Student: The target is the 4'-phosphopantetheinyl transferase EntD from Streptomyces.

Target sequence: MLLRLRPRLAAAGLGLGVAVVSEPHLTPAGPAEASAAASMPHRRRQEFLAGRHAARRALRAVGLDCGEIPRSGRLPVFAPGRPASISHSSGIAVAVARAPGRDTPLGCDLELRPLPRGAARLVLRDDEEGLLYDTCGWSVTALFSAKEAAWKALRGPDGSGAPGPPGNLRDLRARPSGEGLRIERRARPAHAVRVRVVPVGRGVFSYVVGRSAV

Starting binder sequence: MSKELRKLIEEVLKDNKDDLKKLEEYLEKNPDIDKGFIKNRLIKYAYHESESFEDFLFELDDE

The structures and binding effects discussed here may be plausible, but all are computed and none is measured.

The first variant makes the binder changes L8F and Y47F. L8, in helix 1, has no steady contact with the target, while Y47, in helix 3, rests against target P116 and A119. What happens?

Tutor: Predicted binding is stronger, and this becomes the working design. F47 keeps those contacts and adds target G118 and L122, while F8 finds no steady partner. This largely nonpolar patch may prefer a side chain without a hydroxyl, though neither change is tested alone.

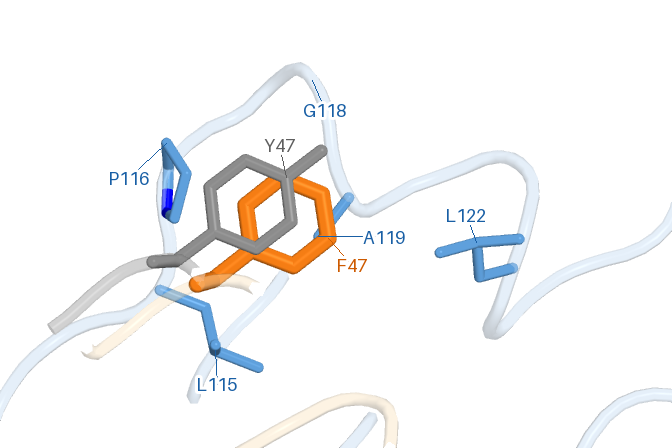
Y47F beside target P116, G118, A119 and L122, with the old side chain gray, the new one orange and target residues blue. These views use one predicted model apiece and draw its polar contacts as dashes; the discussion ignores those that don't recur across predictions.

Student: Next come G36D and L60Q. Binder G36 grazes target W151 and G167, and L60, in helix 4, grazes target R74.

Tutor: The variant underperforms badly in silico and is set aside. It cannot be placed reliably on the target, so there are no new contacts to read. An aspartate may not fit where glycine sits.

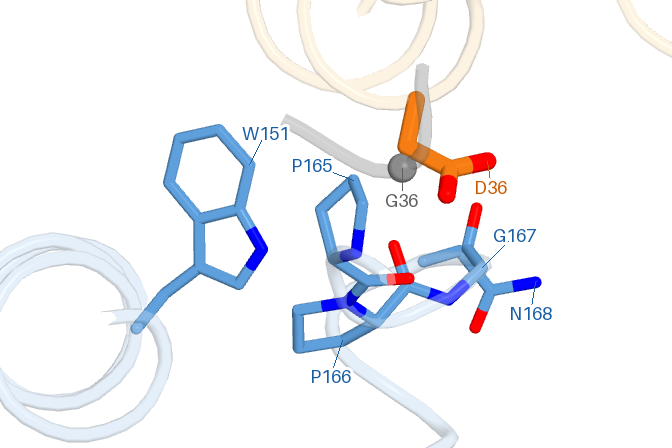
G36D near target W151, P166, G167 and N168.

Student: What about I43Y with E54D? Binder I43 lies against target L122 and F144, while E54 only brushes target R44.

Tutor: Predicted binding is about the same, so the working design stays. Y43 keeps target L122 but loses F144, and D54 makes a backbone hydrogen bond with target R44. Small gains and losses may cancel.

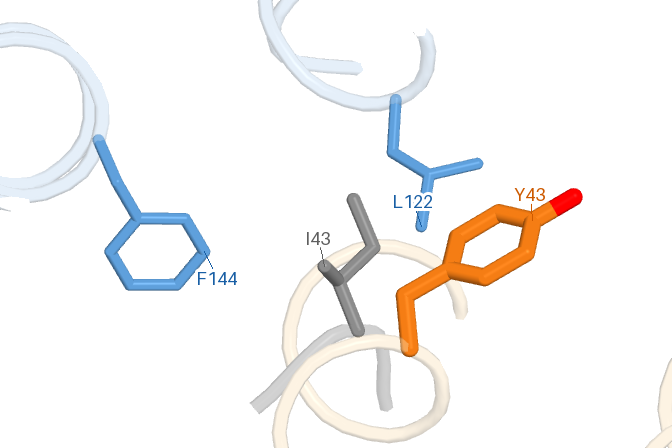
I43Y with target L122 and F144.

Student: And I43M with F47V? The isoleucine touches target L122 and F144, and the phenylalanine covers target P116, G118, A119 and L122.

Tutor: The pair is computed to be roughly neutral and is not kept. M43 retains target L122, and V47 retains all of the ring's partners except G118. Position 47 seems to need a nonpolar side chain more than an aromatic one.

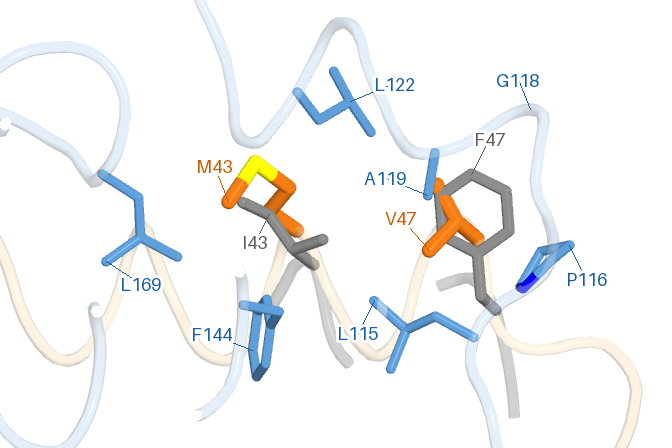
F47V and I43M among target P116, A119, L122 and F144.

Student: Now N40E and E63Y. Binder N40 touches target W151 and L169, hydrogen bonding to the latter's backbone. E63, the binder's last residue, has a salt bridge with target K152 and a backbone hydrogen bond with R155.

Tutor: These are expected to reduce affinity, and both are dropped. No trustworthy complex emerges. Glutamate cannot donate a hydrogen bond as asparagine's amide does, and tyrosine removes a side-chain charge, so either could be responsible.

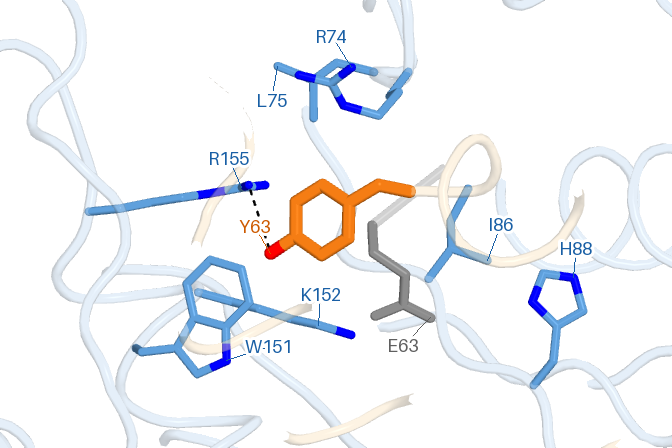
E63Y near target I86, H88, K152 and R155.

Student: How do F37D and D61N fare? Binder F37 sits against target W151 and K152, and D61, in the tail, forms salt bridges with target R71 and R74.

Tutor: Predicted binding is weaker, with the binder's placement uncertain, so the working design stands. Plausibly aspartate is a poor substitute for a ring against tryptophan, and neutral asparagine gives up the attraction to the arginines.

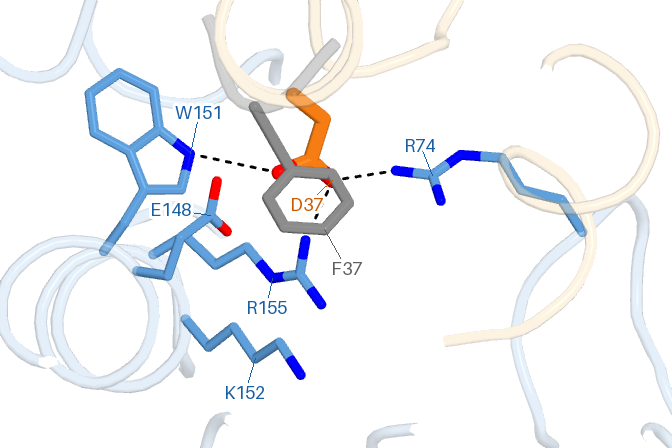
F37D beside target E148, W151, K152 and R155.

Student: D55S and F58Y both fall in helix 4. D55 pairs with the charges of target R43 and R44, and F58 leans on that same R44.

Tutor: In silico the variant performs about like the working design, which stays. S55 only skims target R43 and E47, while Y58 touches target P41 and R44. Binder D61 gains a salt bridge to R44, which may offset the lost ones.

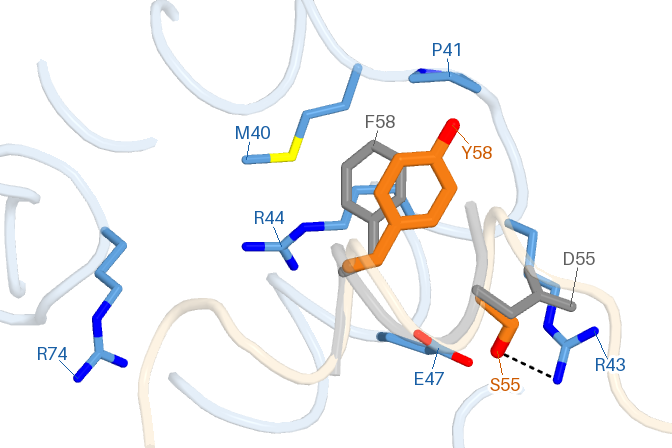
F58Y and D55S with target P41, R43, R44 and E47.

Student: Then S50W with L60Q. Binder S50, in a loop, hydrogen bonds to target R113, and L60 is at the edge of target R74.

Tutor: This is computed to be unfavorable and is discarded. W50 has no lasting contact, Q60 remains marginal, and binder R41 loses its salt bridge with target E148. Losing these polar links may explain it, although L60Q could contribute.

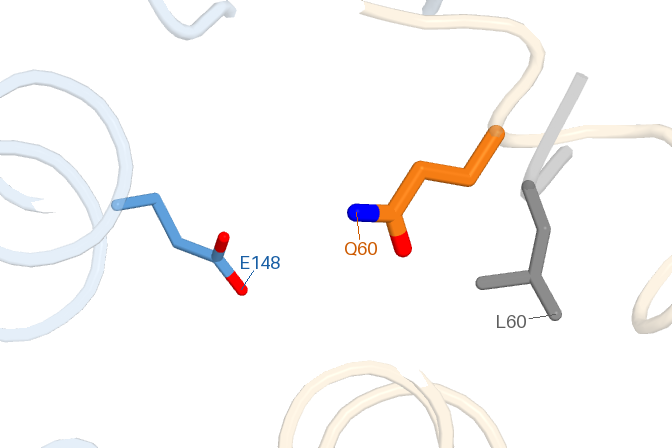
L60Q, shown with target E148.

Student: What of D55Y and D62A? D55 bridges to target R43 and R44. D62 has a salt bridge with target R52, touches P76, and hydrogen bonds backbone to backbone with R74.

Tutor: Together they are predicted to diminish binding, so neither is kept. Y55 lies against target R43 and hydrogen bonds to E47, but A62 loses the aspartate's contacts and merely brushes target R44. Since the variant with D55S tolerates losing that charge, D62A is the likelier cause.

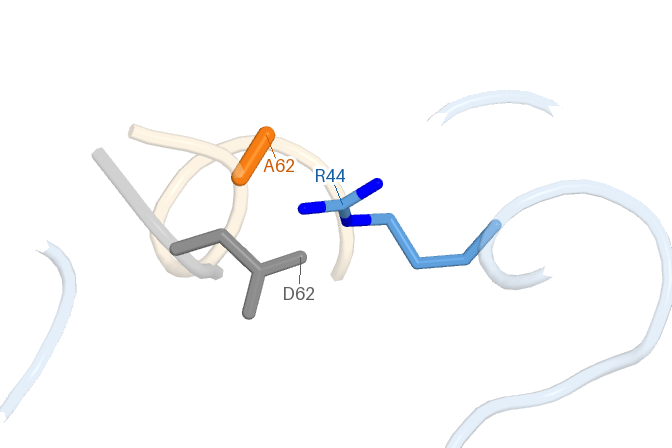
D62A near target R44, with the old binder laid onto the new pose.

Student: Next are K44E and D62S. Binder K44 lies along target F144 and forms a salt bridge with E111, while D62 holds target R52, R74 and P76.

Tutor: The variant underperforms in silico and is left behind. Its bound arrangement is unresolved, but the chemistry suggests two costs: E44 would face a like charge in target E111, and S62 cannot form a salt bridge with target R52.

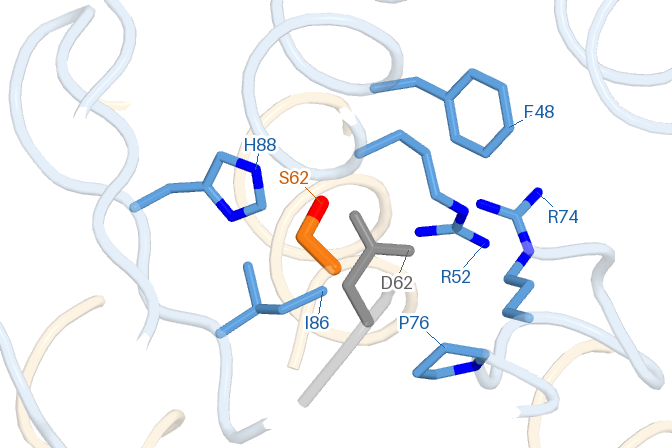
D62S among target F48, R52, R74 and P76, with the variant laid onto the earlier design's pose.

Student: And I33K with K39V? Binder I33, in a loop, has no steady partner in the working design, and K39, in helix 3, touches target N168.

Tutor: The pair is expected to enhance affinity, and both changes enter the working design. K33 reaches target L75, while V39 makes no lasting contact. Elsewhere, binder E11 and D34 gain salt bridges with target R121 and R155, respectively, and binder K44 hydrogen bonds to the backbone of target R113. The benefit may come indirectly, from how the binder settles.

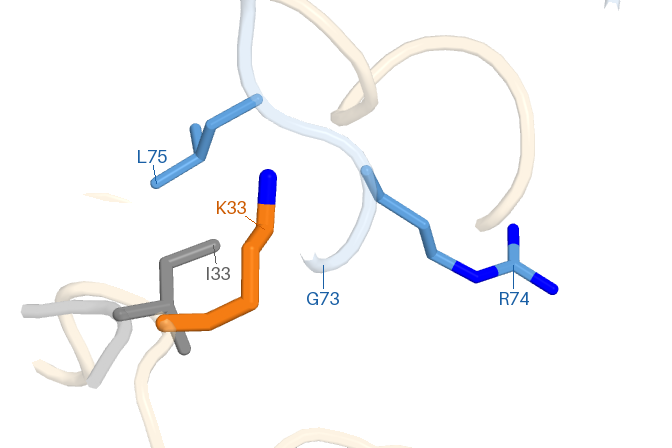
I33K beside target G73, R74 and L75.

Student: Now K33L and E59R. K33 touches target L75. E59, in helix 4, has a salt bridge with target R44 but sits near the like charge of target E47.

Tutor: Predicted binding is weaker, so the working design is unchanged. L33 rests on target R74, and R59 pairs with target E47 but approaches the positive R43. Binder R41 also loses its salt bridges to target D109 and E111. Position 59 seems to trade one repulsion for another, and the more distant losses may add a cost.

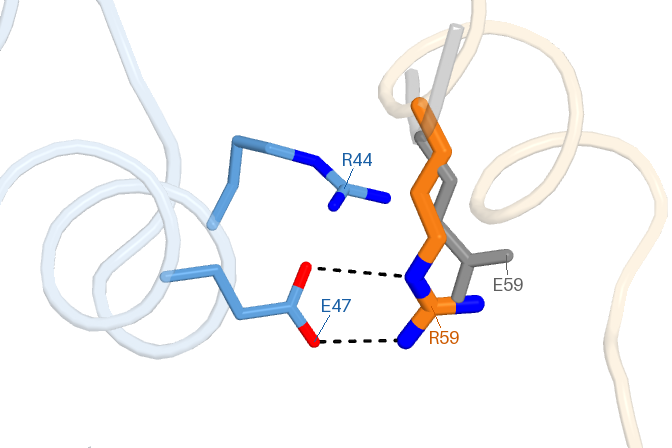
E59R with target R44 and E47.

Student: What about F37Y and N40K? F37 contacts target W151 and K152. N40 fits against target N168 and L169, with its hydrogen bond to the L169 backbone.

Tutor: They are computed to be strongly unfavorable and are dropped, with no dependable complex to inspect. A long, charged lysine may suit this spot poorly, which would fit the variant containing N40E if a small neutral amide is preferred. The added hydroxyl at 37 could also matter.

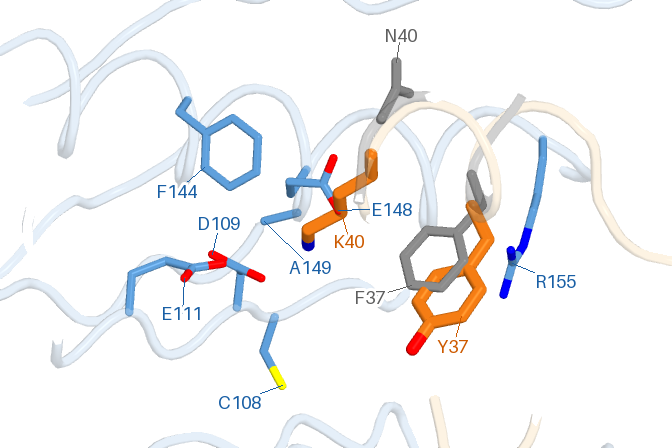
N40K and F37Y near target D109, E111, F144 and E148, with the variant laid onto the earlier design's pose.

Student: Then K33Q and E63T. K33 lies against target L75. E63 now touches target I86 and S87 and hydrogen bonds with H88 and R155.

Tutor: Expected affinity hardly moves, and the working design stays. Q33 keeps target L75, T63 makes only glancing contacts, and binder N30 picks up target R74. Apparently neither original side-chain charge is essential, however well connected E63 looks.

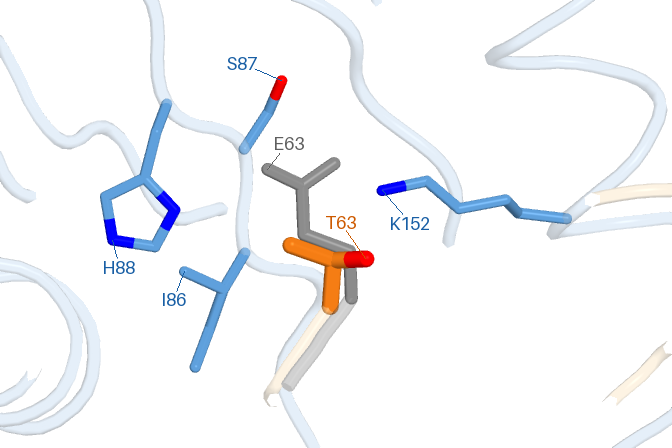
E63T with target I86, S87, H88 and K152.

Student: L42A and H48Q are both in helix 3. L42 has no steady target contact, and H48 rests against target R113.

Tutor: This variant is predicted to boost binding greatly and becomes the working design. A42 still has no partner, and Q48 scarcely reaches target R113, so the local contacts do not explain the gain. Binder E11 picks up target L122 and a salt bridge with R170, and binder D62 regains target P76, which suggests a shift in seating.

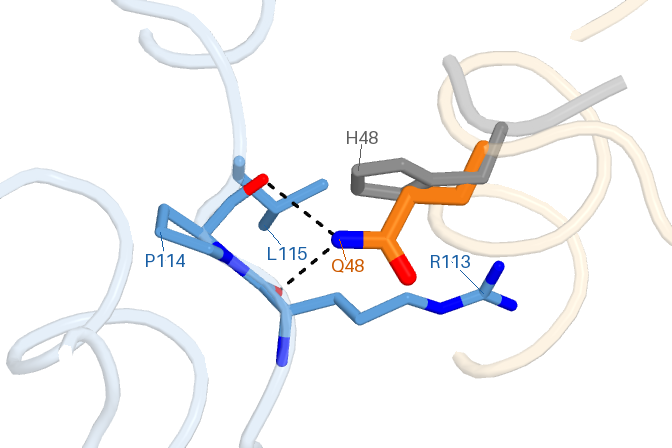
H48Q beside target R113, P114 and L115.

Student: How about Q48D with L57W? Q48 just brushes target R113, and L57, in helix 4, does the same with target R74.

Tutor: Predicted binding is much weaker, so neither is adopted. D48 does form a salt bridge with target R113, while W57 stays peripheral. However, binder E11 loses target R170 and binder D62 loses target P76. The new charge pair or the bulky ring may disturb the wider fit.

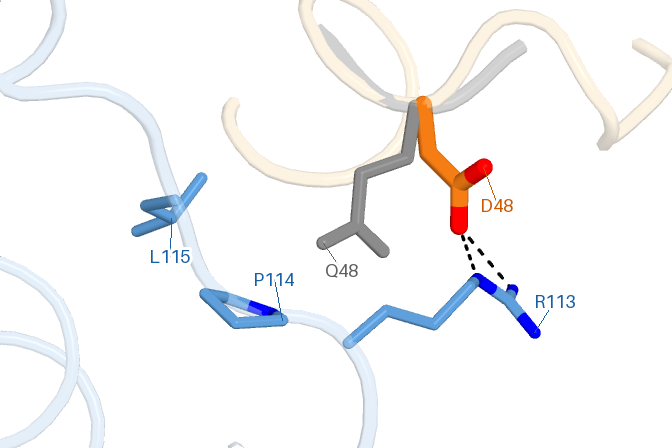
Q48D beside target R113, P114 and L115.

Student: Next, F8L and E63D. F8 now nestles against target L122, N168 and R170. E63 touches target S87, hydrogen bonds with H88 and R155, and forms a salt bridge with K152.

Tutor: These are expected to reduce affinity sharply and are rejected. L8 loses target L122, D63 keeps only target K152, and binder E11 and D34 lose salt bridges. Because the variant with E63T is tolerated, the missing ring at 8 is a reasonable suspect, though a shorter acid at 63 may carry its own cost.

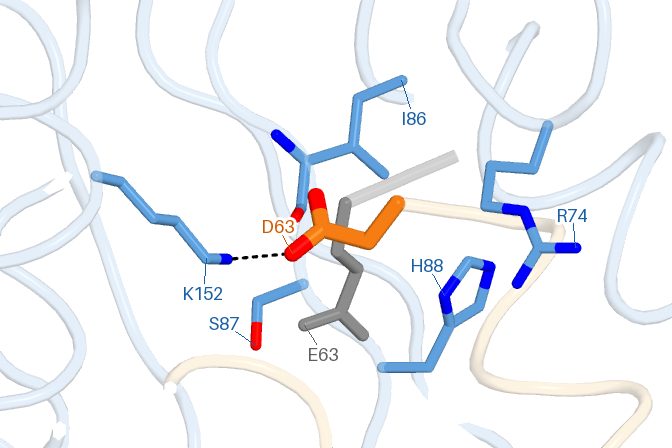
E63D among target I86, S87, H88 and K152.

Student: And K33Y with L57Y? K33 now lies against target R74 despite their like charges, and L57 grazes the same arginine.

Tutor: The variant underperforms by a wide margin in silico, so the working design stands. No reliable placement is available to explain why. Both variants with an aromatic residue at 57 fare badly, hinting that bulk there is unwelcome, but each carries another change.

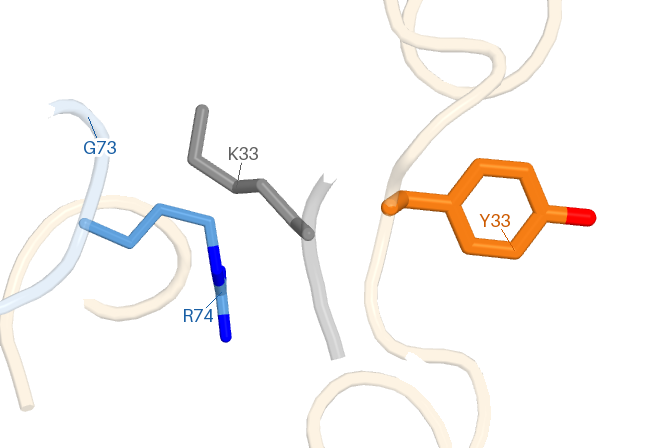
K33Y near target G73 and R74.

Student: Which design comes out best overall?

Tutor: The working design carrying L8F, I33K, K39V, L42A, Y47F and H48Q. Its predicted binding is far stronger than the starting binder's, and its interface is modelled with confidence.

Final sequence: MSKELRKFIEEVLKDNKDDLKKLEEYLEKNPDKDKGFIVNRAIKYAFQESESFEDFLFELDDE

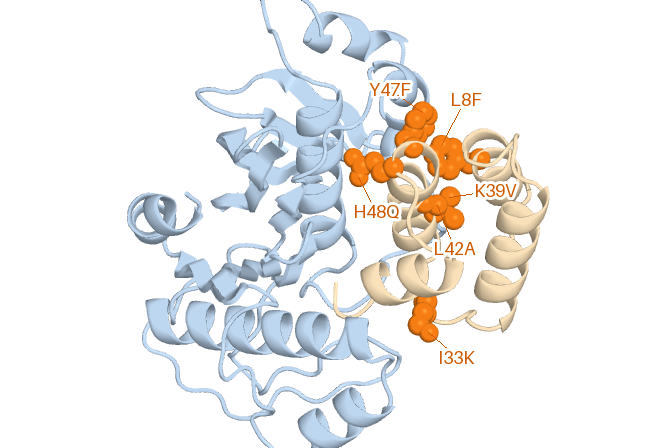
The final complex, with the target pale blue, the binder pale orange and side chains that differ from the start as orange spheres.

Student: So what does this target want from a binder?

Tutor: The predictions favor nonpolar side chains around target L122, supplied by binder F8, V12, I43 and F47, with some freedom of shape at 43 and 47. They also favor keeping binder F37 against target W151 and the neutral amide of N40 at the backbone of target L169.

Charges should complement their surroundings. Binder R41 and K44 face the acidic patch of target D109, E111 and E148, while the acidic tail, D61 and especially D62, meets the cluster of target R52, R71 and R74. Binder E11 and D34 add salt bridges to target R170 and R155. A flexible polar residue at 33, valine at 39, alanine at 42 and glutamine at 48 accompany the predicted gains, whereas the side-chain charges at 55 and 63 look negotiable.

The predictions argue against acids at binder positions 36, 37, 44 and 48, either charge at 40, large rings at 50 and 57, and removing the acid at 62. Since the changes come in pairs, each of these preferences remains an inference.